# Reshaping a minibinder against a Planctomycetota nucleotidyltransferase domain protein

The target was a nucleotidyltransferase domain-containing protein from a Planctomycetota bacterium.

Target sequence: MKDISRELLDEIVRRLVETLRPLEIYLFGSHARGTPHRHSDLDLMVVVSDDAGDQHDLAGRAYLALVGLRVPVDVVVQHHRDVTKWAPVKCSLPHEATRKGKLIYAAGVGIGA

Starting minibinder: QEELIEEIFKDPELKKLYKKLQEKAENIPSSDARDYFRDVYRGVSYALADNGGDVKEAVDDIKELIEHLIKDLD

All the structures and outcomes here were computed by a predictive model, and none was measured in an assay.

## The contacts with target H56, K85 and C91

Round 1 made two mutations in the binder, D35S in helix 3 and D72E in helix 4, and the modelled interaction got weaker. D35 had formed a hydrogen bond with target H56, which serine only grazed. E72 kept the salt bridge to target K85 and the contact with W86, while binder D61 stopped resting against target K90. We might suspect the lost hydrogen bond, but the mutations came together. The starting design remained the parent, the best design so far and the basis for the next round.

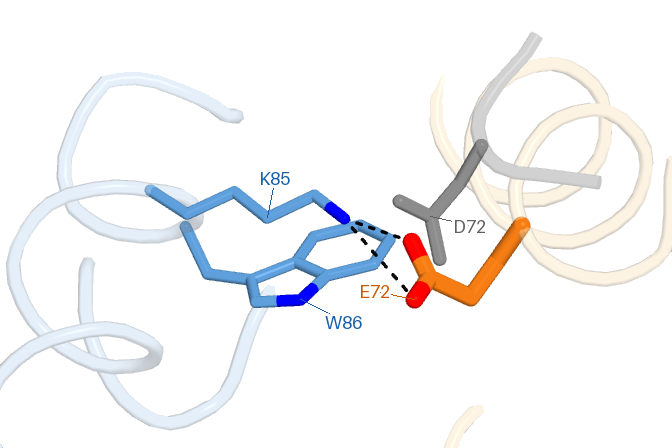
D72E beside target K85 and W86, with the old side chain in gray, the new one in orange and target residues in blue. The close-ups each come from a single predicted structure, whose polar contacts are dashed; some don't hold up in repeat predictions, and the text doesn't count them.

Round 2 tried G43V in helix 3, which left the binder far less likely to bind, by the model. Glycine and valine alike only brushed target C91, but the surroundings changed. Binder D61 lost its salt bridge to target K90, binder Y36 settled against target W86 and L93, and binder D32 came near the like charge of target D82. Perhaps making room for a branched side chain shifted the binder.

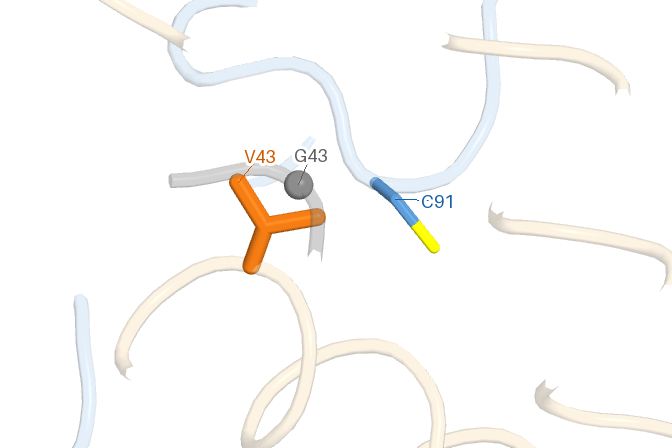
G43V shown with target C91.

## Helix 3 and the target's C91 to E96 stretch

With Y46H in round 3, the modelled interaction became much weaker. The parent's tyrosine, on helix 3, lay across target C91, S92, L93 and E96. With histidine, the model could not place the binder reliably, so we had no new contacts to read. A smaller, more polar ring may have covered that surface poorly.

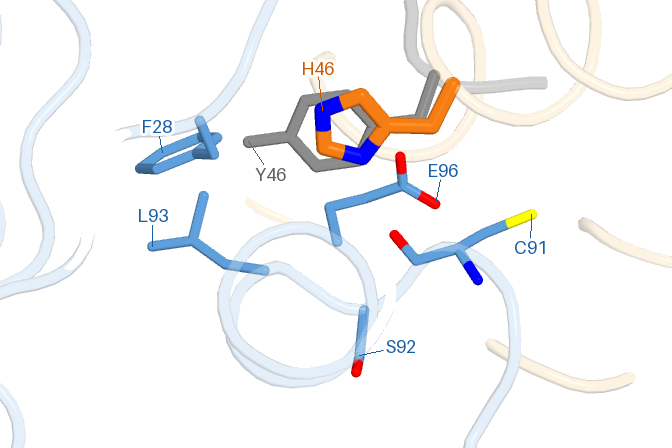
Y46H among target F28, C91, S92, L93 and E96.

Round 4 combined Y46K with H68M in helix 4, and the model judged binding far less likely. Flexible chains replaced both the tyrosine and a histidine that had leaned on target W86 and V89. No dependable arrangement of the complex emerged, and the blame could not be divided between the mutations.

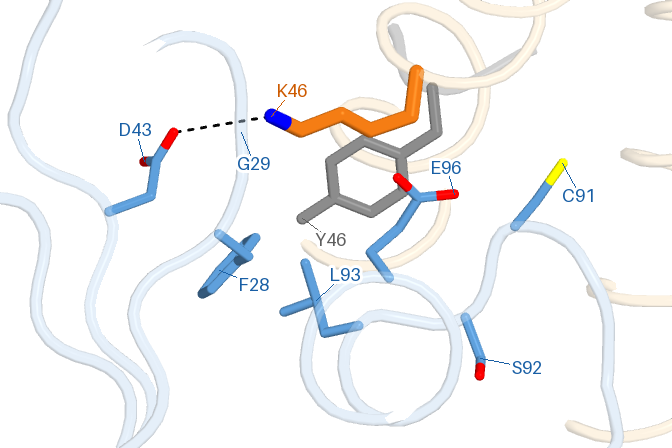
Y46K with nearby target residues, including F28, D43, C91, L93 and E96.

In round 5, R42S and A47I, both in helix 3, greatly weakened the modelled interaction. R42 had rested on target L93, and A47 had just reached target C91. The variant's position on the target was uncertain. Removing the long arginine could have cost packing, and isoleucine could have crowded the target's loop, but both were guesses.

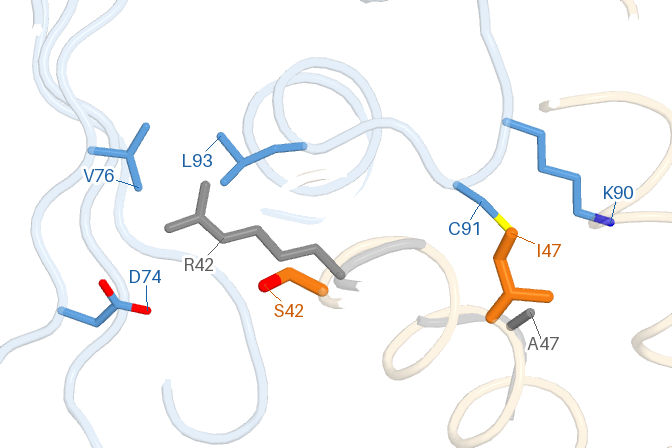
R42S and A47I, with the variant laid onto the parent's pose, near target D74, V76, K90, C91 and L93.

Round 6 brought Y46N, and the design was less likely to bind, by the model. Asparagine still met target C91 and E96 and added a hydrogen bond to the C91 backbone, but it gave up S92 and L93. Binder R42 gained a salt bridge to target D43, while binder D61 lost its packing against target K90. The new polar contacts may have softened the loss relative to histidine without replacing what the tyrosine supplied.

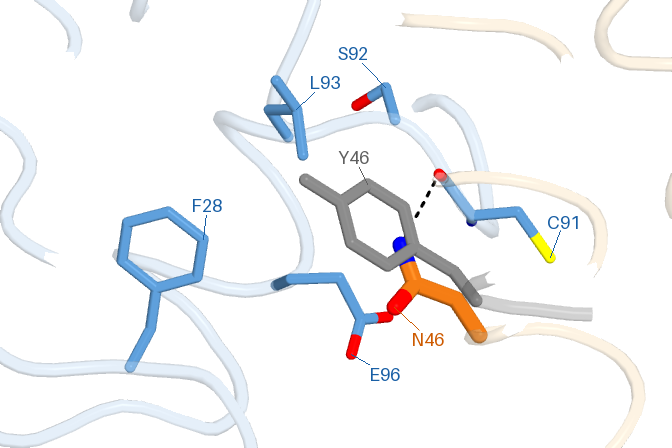
Y46N facing target F28, C91, S92, L93 and E96.

Round 7 tried Y46F, and the modelled interaction got stronger. Phenylalanine kept the contacts with target C91, S92, L93 and E96 and also reached target F28. Think about the chemistry: only a hydroxyl had gone. Burying a hydroxyl without a good partner is costly, so the plain ring probably sat more comfortably beside the nonpolar F28 and L93. This design became the parent.

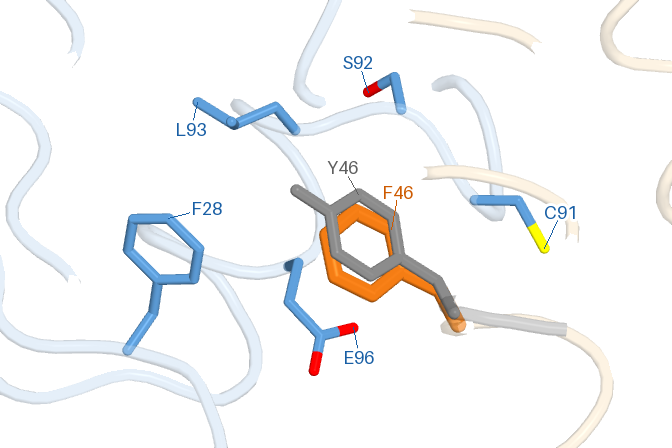
Y46F set against target F28, C91, S92, L93 and E96.

## The target's loop and the binder's surrounding surface

Round 8 paired G43H in helix 3 with L65F in helix 4, and predicted binding became far less likely. In the parent, L65 lay against target C91 and S92, with G43 at the fringe of C91. Both mutations therefore added bulk near the same loop, and the model found no trustworthy placement. Crowding was plausible, though we could not say from which side chain.

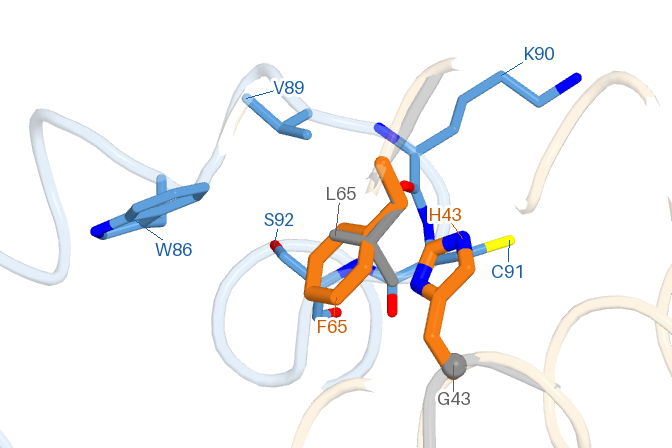
L65F and G43H, with the variant overlaid on the parent's pose, beside target W86, V89, K90, C91 and S92.

For round 9 the mutation was E2L, in helix 1, and the modelled interaction was essentially unchanged. Neither glutamate nor leucine made lasting contact with the target, which probably explained why trading a charge for a greasy side chain mattered so little. The mutation was not kept.

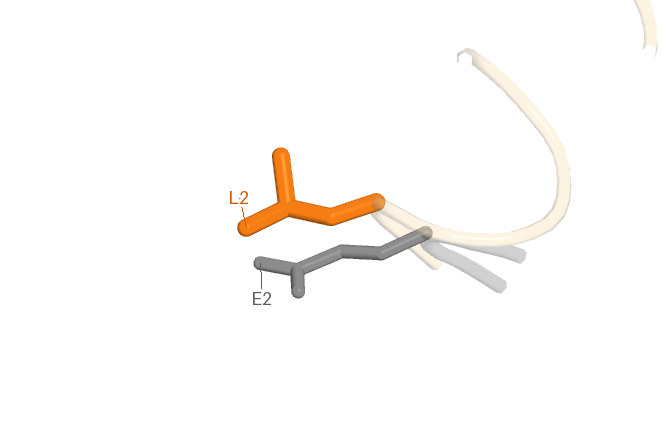
E2L, with no target residue close enough to be drawn.

Round 10 made Y41G in helix 3, leaving the design about as likely to bind as its parent, by the model. Position 41 did not consistently touch the target with either residue. Elsewhere, binder D50 gained packing against target K100, and binder D61 lost its salt bridge to target K90. Even on this helix a large ring appeared dispensable when it had no target partner. The parent stayed as it was.

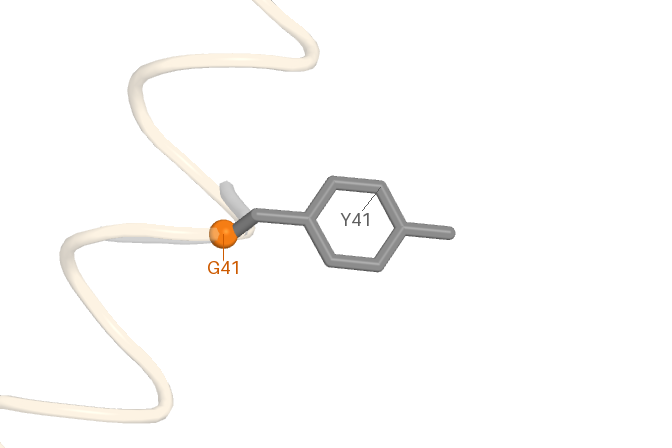
Y41G, with no target residue near enough to appear.

## The contacts with target H56 and W86

In round 11, D35T and H68M together weakened the modelled interaction. Methionine preserved helix 4's contacts with target W86 and V89, whereas threonine lost the hydrogen bond to target H56 and merely skimmed it. As in round 1, the contacts pointed toward position 35, with a second mutation clouding the answer.

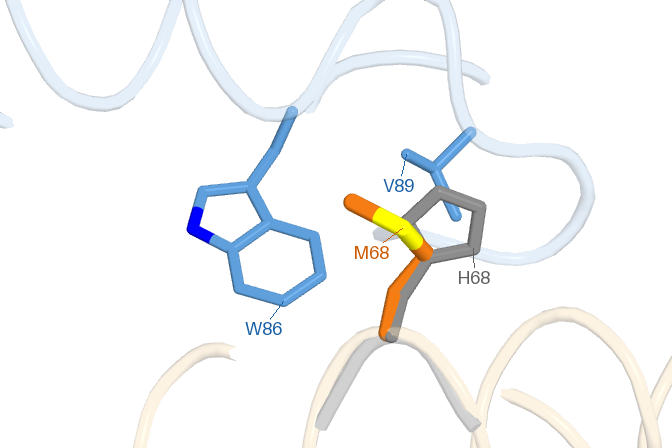
H68M next to target W86 and V89.

Round 12 made D35I alone, and by the model binding was less likely. Isoleucine has no side-chain group that can form a hydrogen bond, and the link to target H56 gave way to a faint contact with Q55. So a change at position 35 was enough to hurt. Since serine and threonine had also failed to keep the bond, the likely requirement was aspartate's carboxylate, beyond simple polarity.

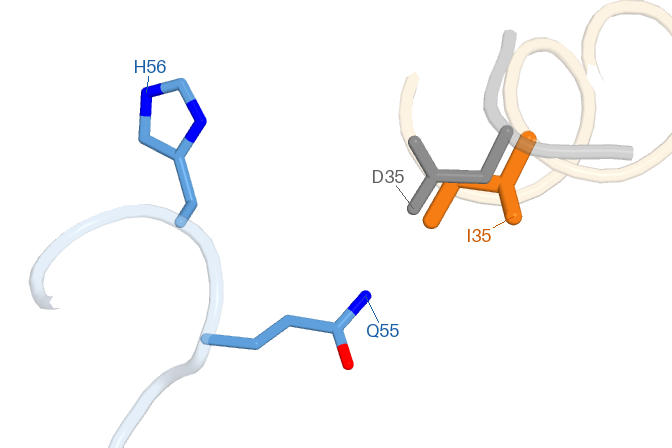
D35I alongside target Q55 and H56.

## The patch around target F28 and L93

F46S, in round 13, made the modelled interaction much weaker. Serine still touched target C91 and E96 and formed a hydrogen bond with E96, but the contacts with F28, S92 and L93 vanished. That bond was apparently a poor exchange for the broad nonpolar surface of a ring.

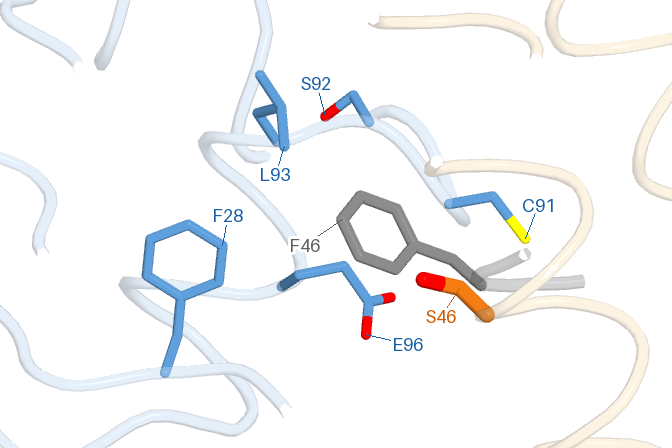
F46S amid target F28, C91, S92, L93 and E96.

Round 14 changed two neighbours, F46N and A47G, and the result was less likely to bind, by the model. As in round 6, asparagine bonded to the backbone of target C91 and binder R42 paired with target D43, but position 46 no longer reached target F28, S92 or L93. Glycine, like alanine, scarcely met C91. Binder D61 also lost its hold on target K90 and C91, while binder D50 gained packing on target K100. The missing ring was the likeliest cause, although glycine may also have loosened the helix.

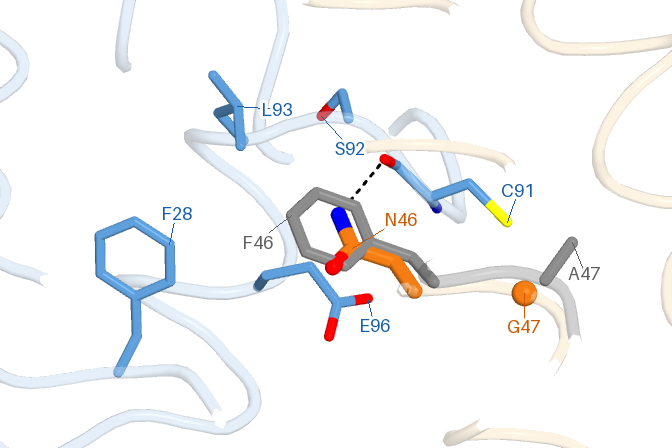
F46N and A47G with target F28, C91, S92, L93 and E96.

## Along helices 3 and 4

Round 15 combined S45Q in helix 3 with K71A in helix 4, and the model found the design more likely to bind. Neither position had a persistent target contact before or after. Elsewhere, binder R38 came to rest on target L93 and binder R42 formed a salt bridge with target D43, while F46 let go of target S92. Glutamine and alanine both suit helices, so a subtle change in the scaffold was possible, but the contacts did not show how either mutation acted. Both were carried into the new parent, alongside F46.

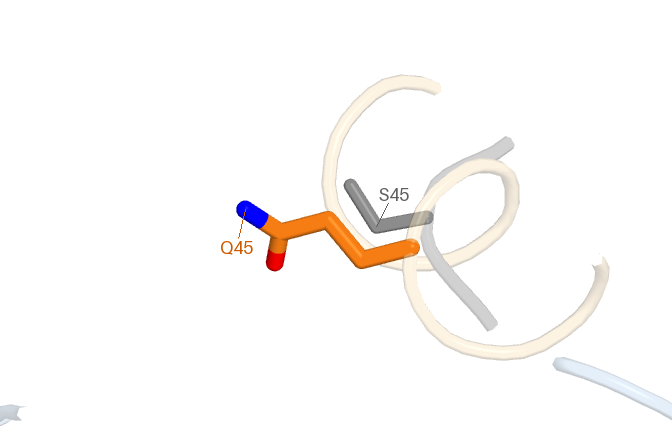
S45Q, with no target residue within drawing distance.

Round 16 tried D39E in helix 3 with L69V in helix 4, and the modelled interaction weakened sharply. D39 had hardly reached target L93, and the longer glutamate made a hydrogen bond to its backbone. Valine still touched target W86, and binder F46 regained target S92. However, the newly acquired R38 and R42 contacts disappeared, as did binder D35's packing against target H56. Two conservative-looking changes seemed to have unsettled helix 3, with neither isolated as the cause.

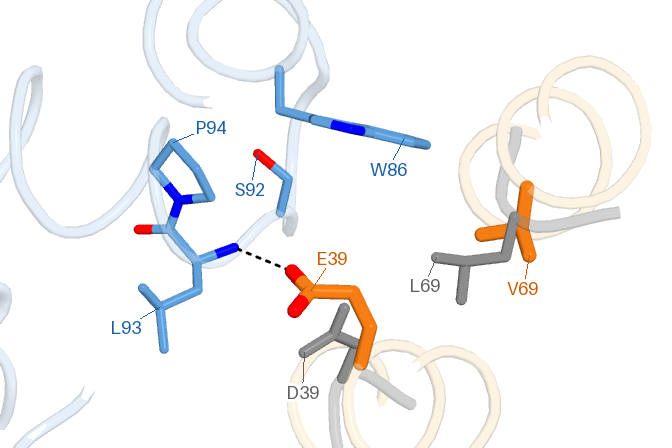
D39E and L69V near target W86, S92, L93 and P94.

After F46V in round 17, binding was far less likely, by the model. Valine retained target C91 and E96 but lost F28 and L93, and binder R38 slipped off L93 too. Notice that valine is hydrophobic, so that property alone was insufficient. The patch appeared to need the reach and flat face of a six-membered ring.

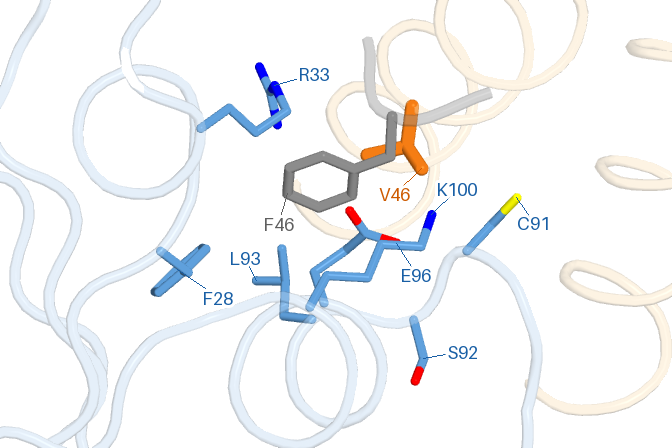
F46V with surrounding target residues, including F28, C91, L93 and E96.

Round 18 introduced D50Q in helix 3, and the modelled interaction got much weaker. Aspartate had sat near the negative target E96 while forming a salt bridge with target K100. Glutamine removed the repulsion but kept only a hydrogen bond to K100. Binder R38 also lost target L93, and binder R42 lost target D43. The charge pair was presumably worth more than the nearby repulsion cost, perhaps because it helped position the helix.

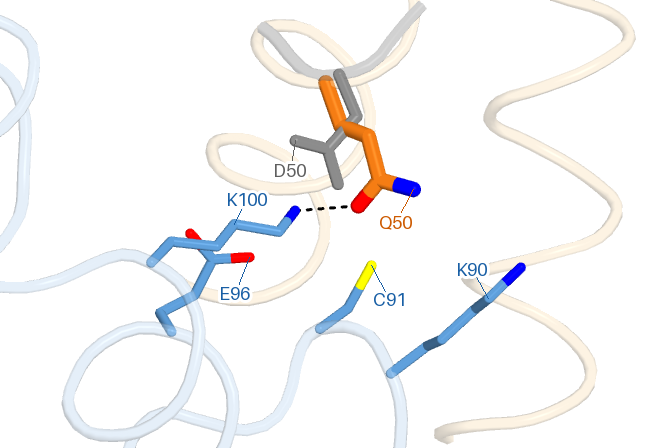
D50Q beside target K90, C91, E96 and K100.

Round 19 put D35Q and G43W into helix 3, giving a design far less likely to bind, by the model. Glutamine lost aspartate's hydrogen bond and packing with target H56 and found no stable partner. Tryptophan, for all its size, only grazed target C91, and binder R38 lost target L93. Either mutation could have done the damage, since both positions had been sensitive when changed alone.

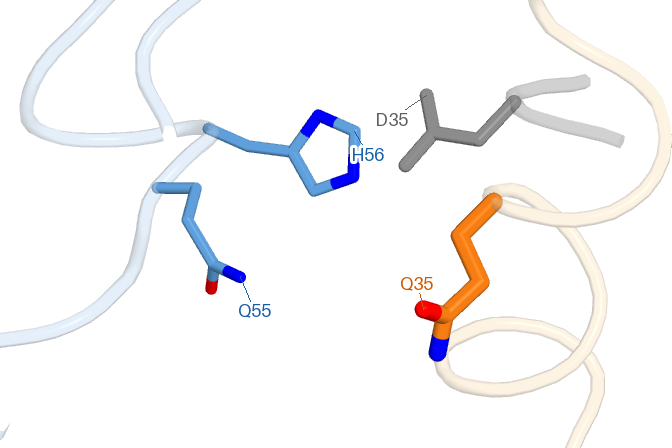
D35Q shown with target Q55 and H56.

## The interface as a whole

The best design was the parent from round 15, carrying S45Q, Y46F and K71A. By the model it was far more likely to bind than the starting design, and its interface was predicted with confidence.

Final sequence: QEELIEEIFKDPELKKLYKKLQEKAENIPSSDARDYFRDVYRGVQFALADNGGDVKEAVDDIKELIEHLIADLD

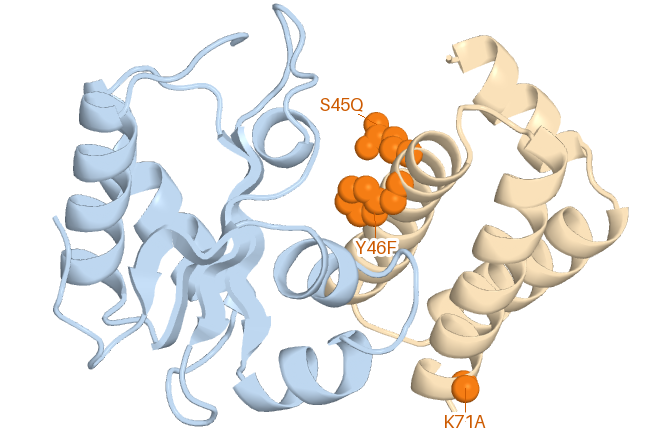
The whole final complex, with the target in pale blue, the binder in pale orange and the side chains changed by S45Q, Y46F and K71A as orange spheres.

So what did this target want from a binder? The predictions favored phenylalanine at binder position 46, against target F28, C91, L93 and E96, with tyrosine next best. Around that ring they favored charged side chains along helix 3: aspartate at 35 for target H56, and aspartate at 50 for target K100. In the best design, binder R38 and R42 also lay on target L93, and R42 formed salt bridges with target D43 and D74.

On helix 4, the favored design paired binder D61 with target K90 and binder D72 with target K85. Between these acids, binder L65 covered target C91 and S92, and binder H68, L69 and D72 gathered around target W86. None of these positions was changed alone, so their individual needs were less certain. Q45 and A71 were favored as a pair, without steady contacts of their own.

The predictions argued against small or polar replacements for the ring at 46, against giving up the aspartates at 35 and 50, and against bulk in place of glycine at 43. New hydrogen bonds did not rescue designs that had lost packing or a salt bridge, so the model's preference was to keep the ring seated and the charge pairs around it intact.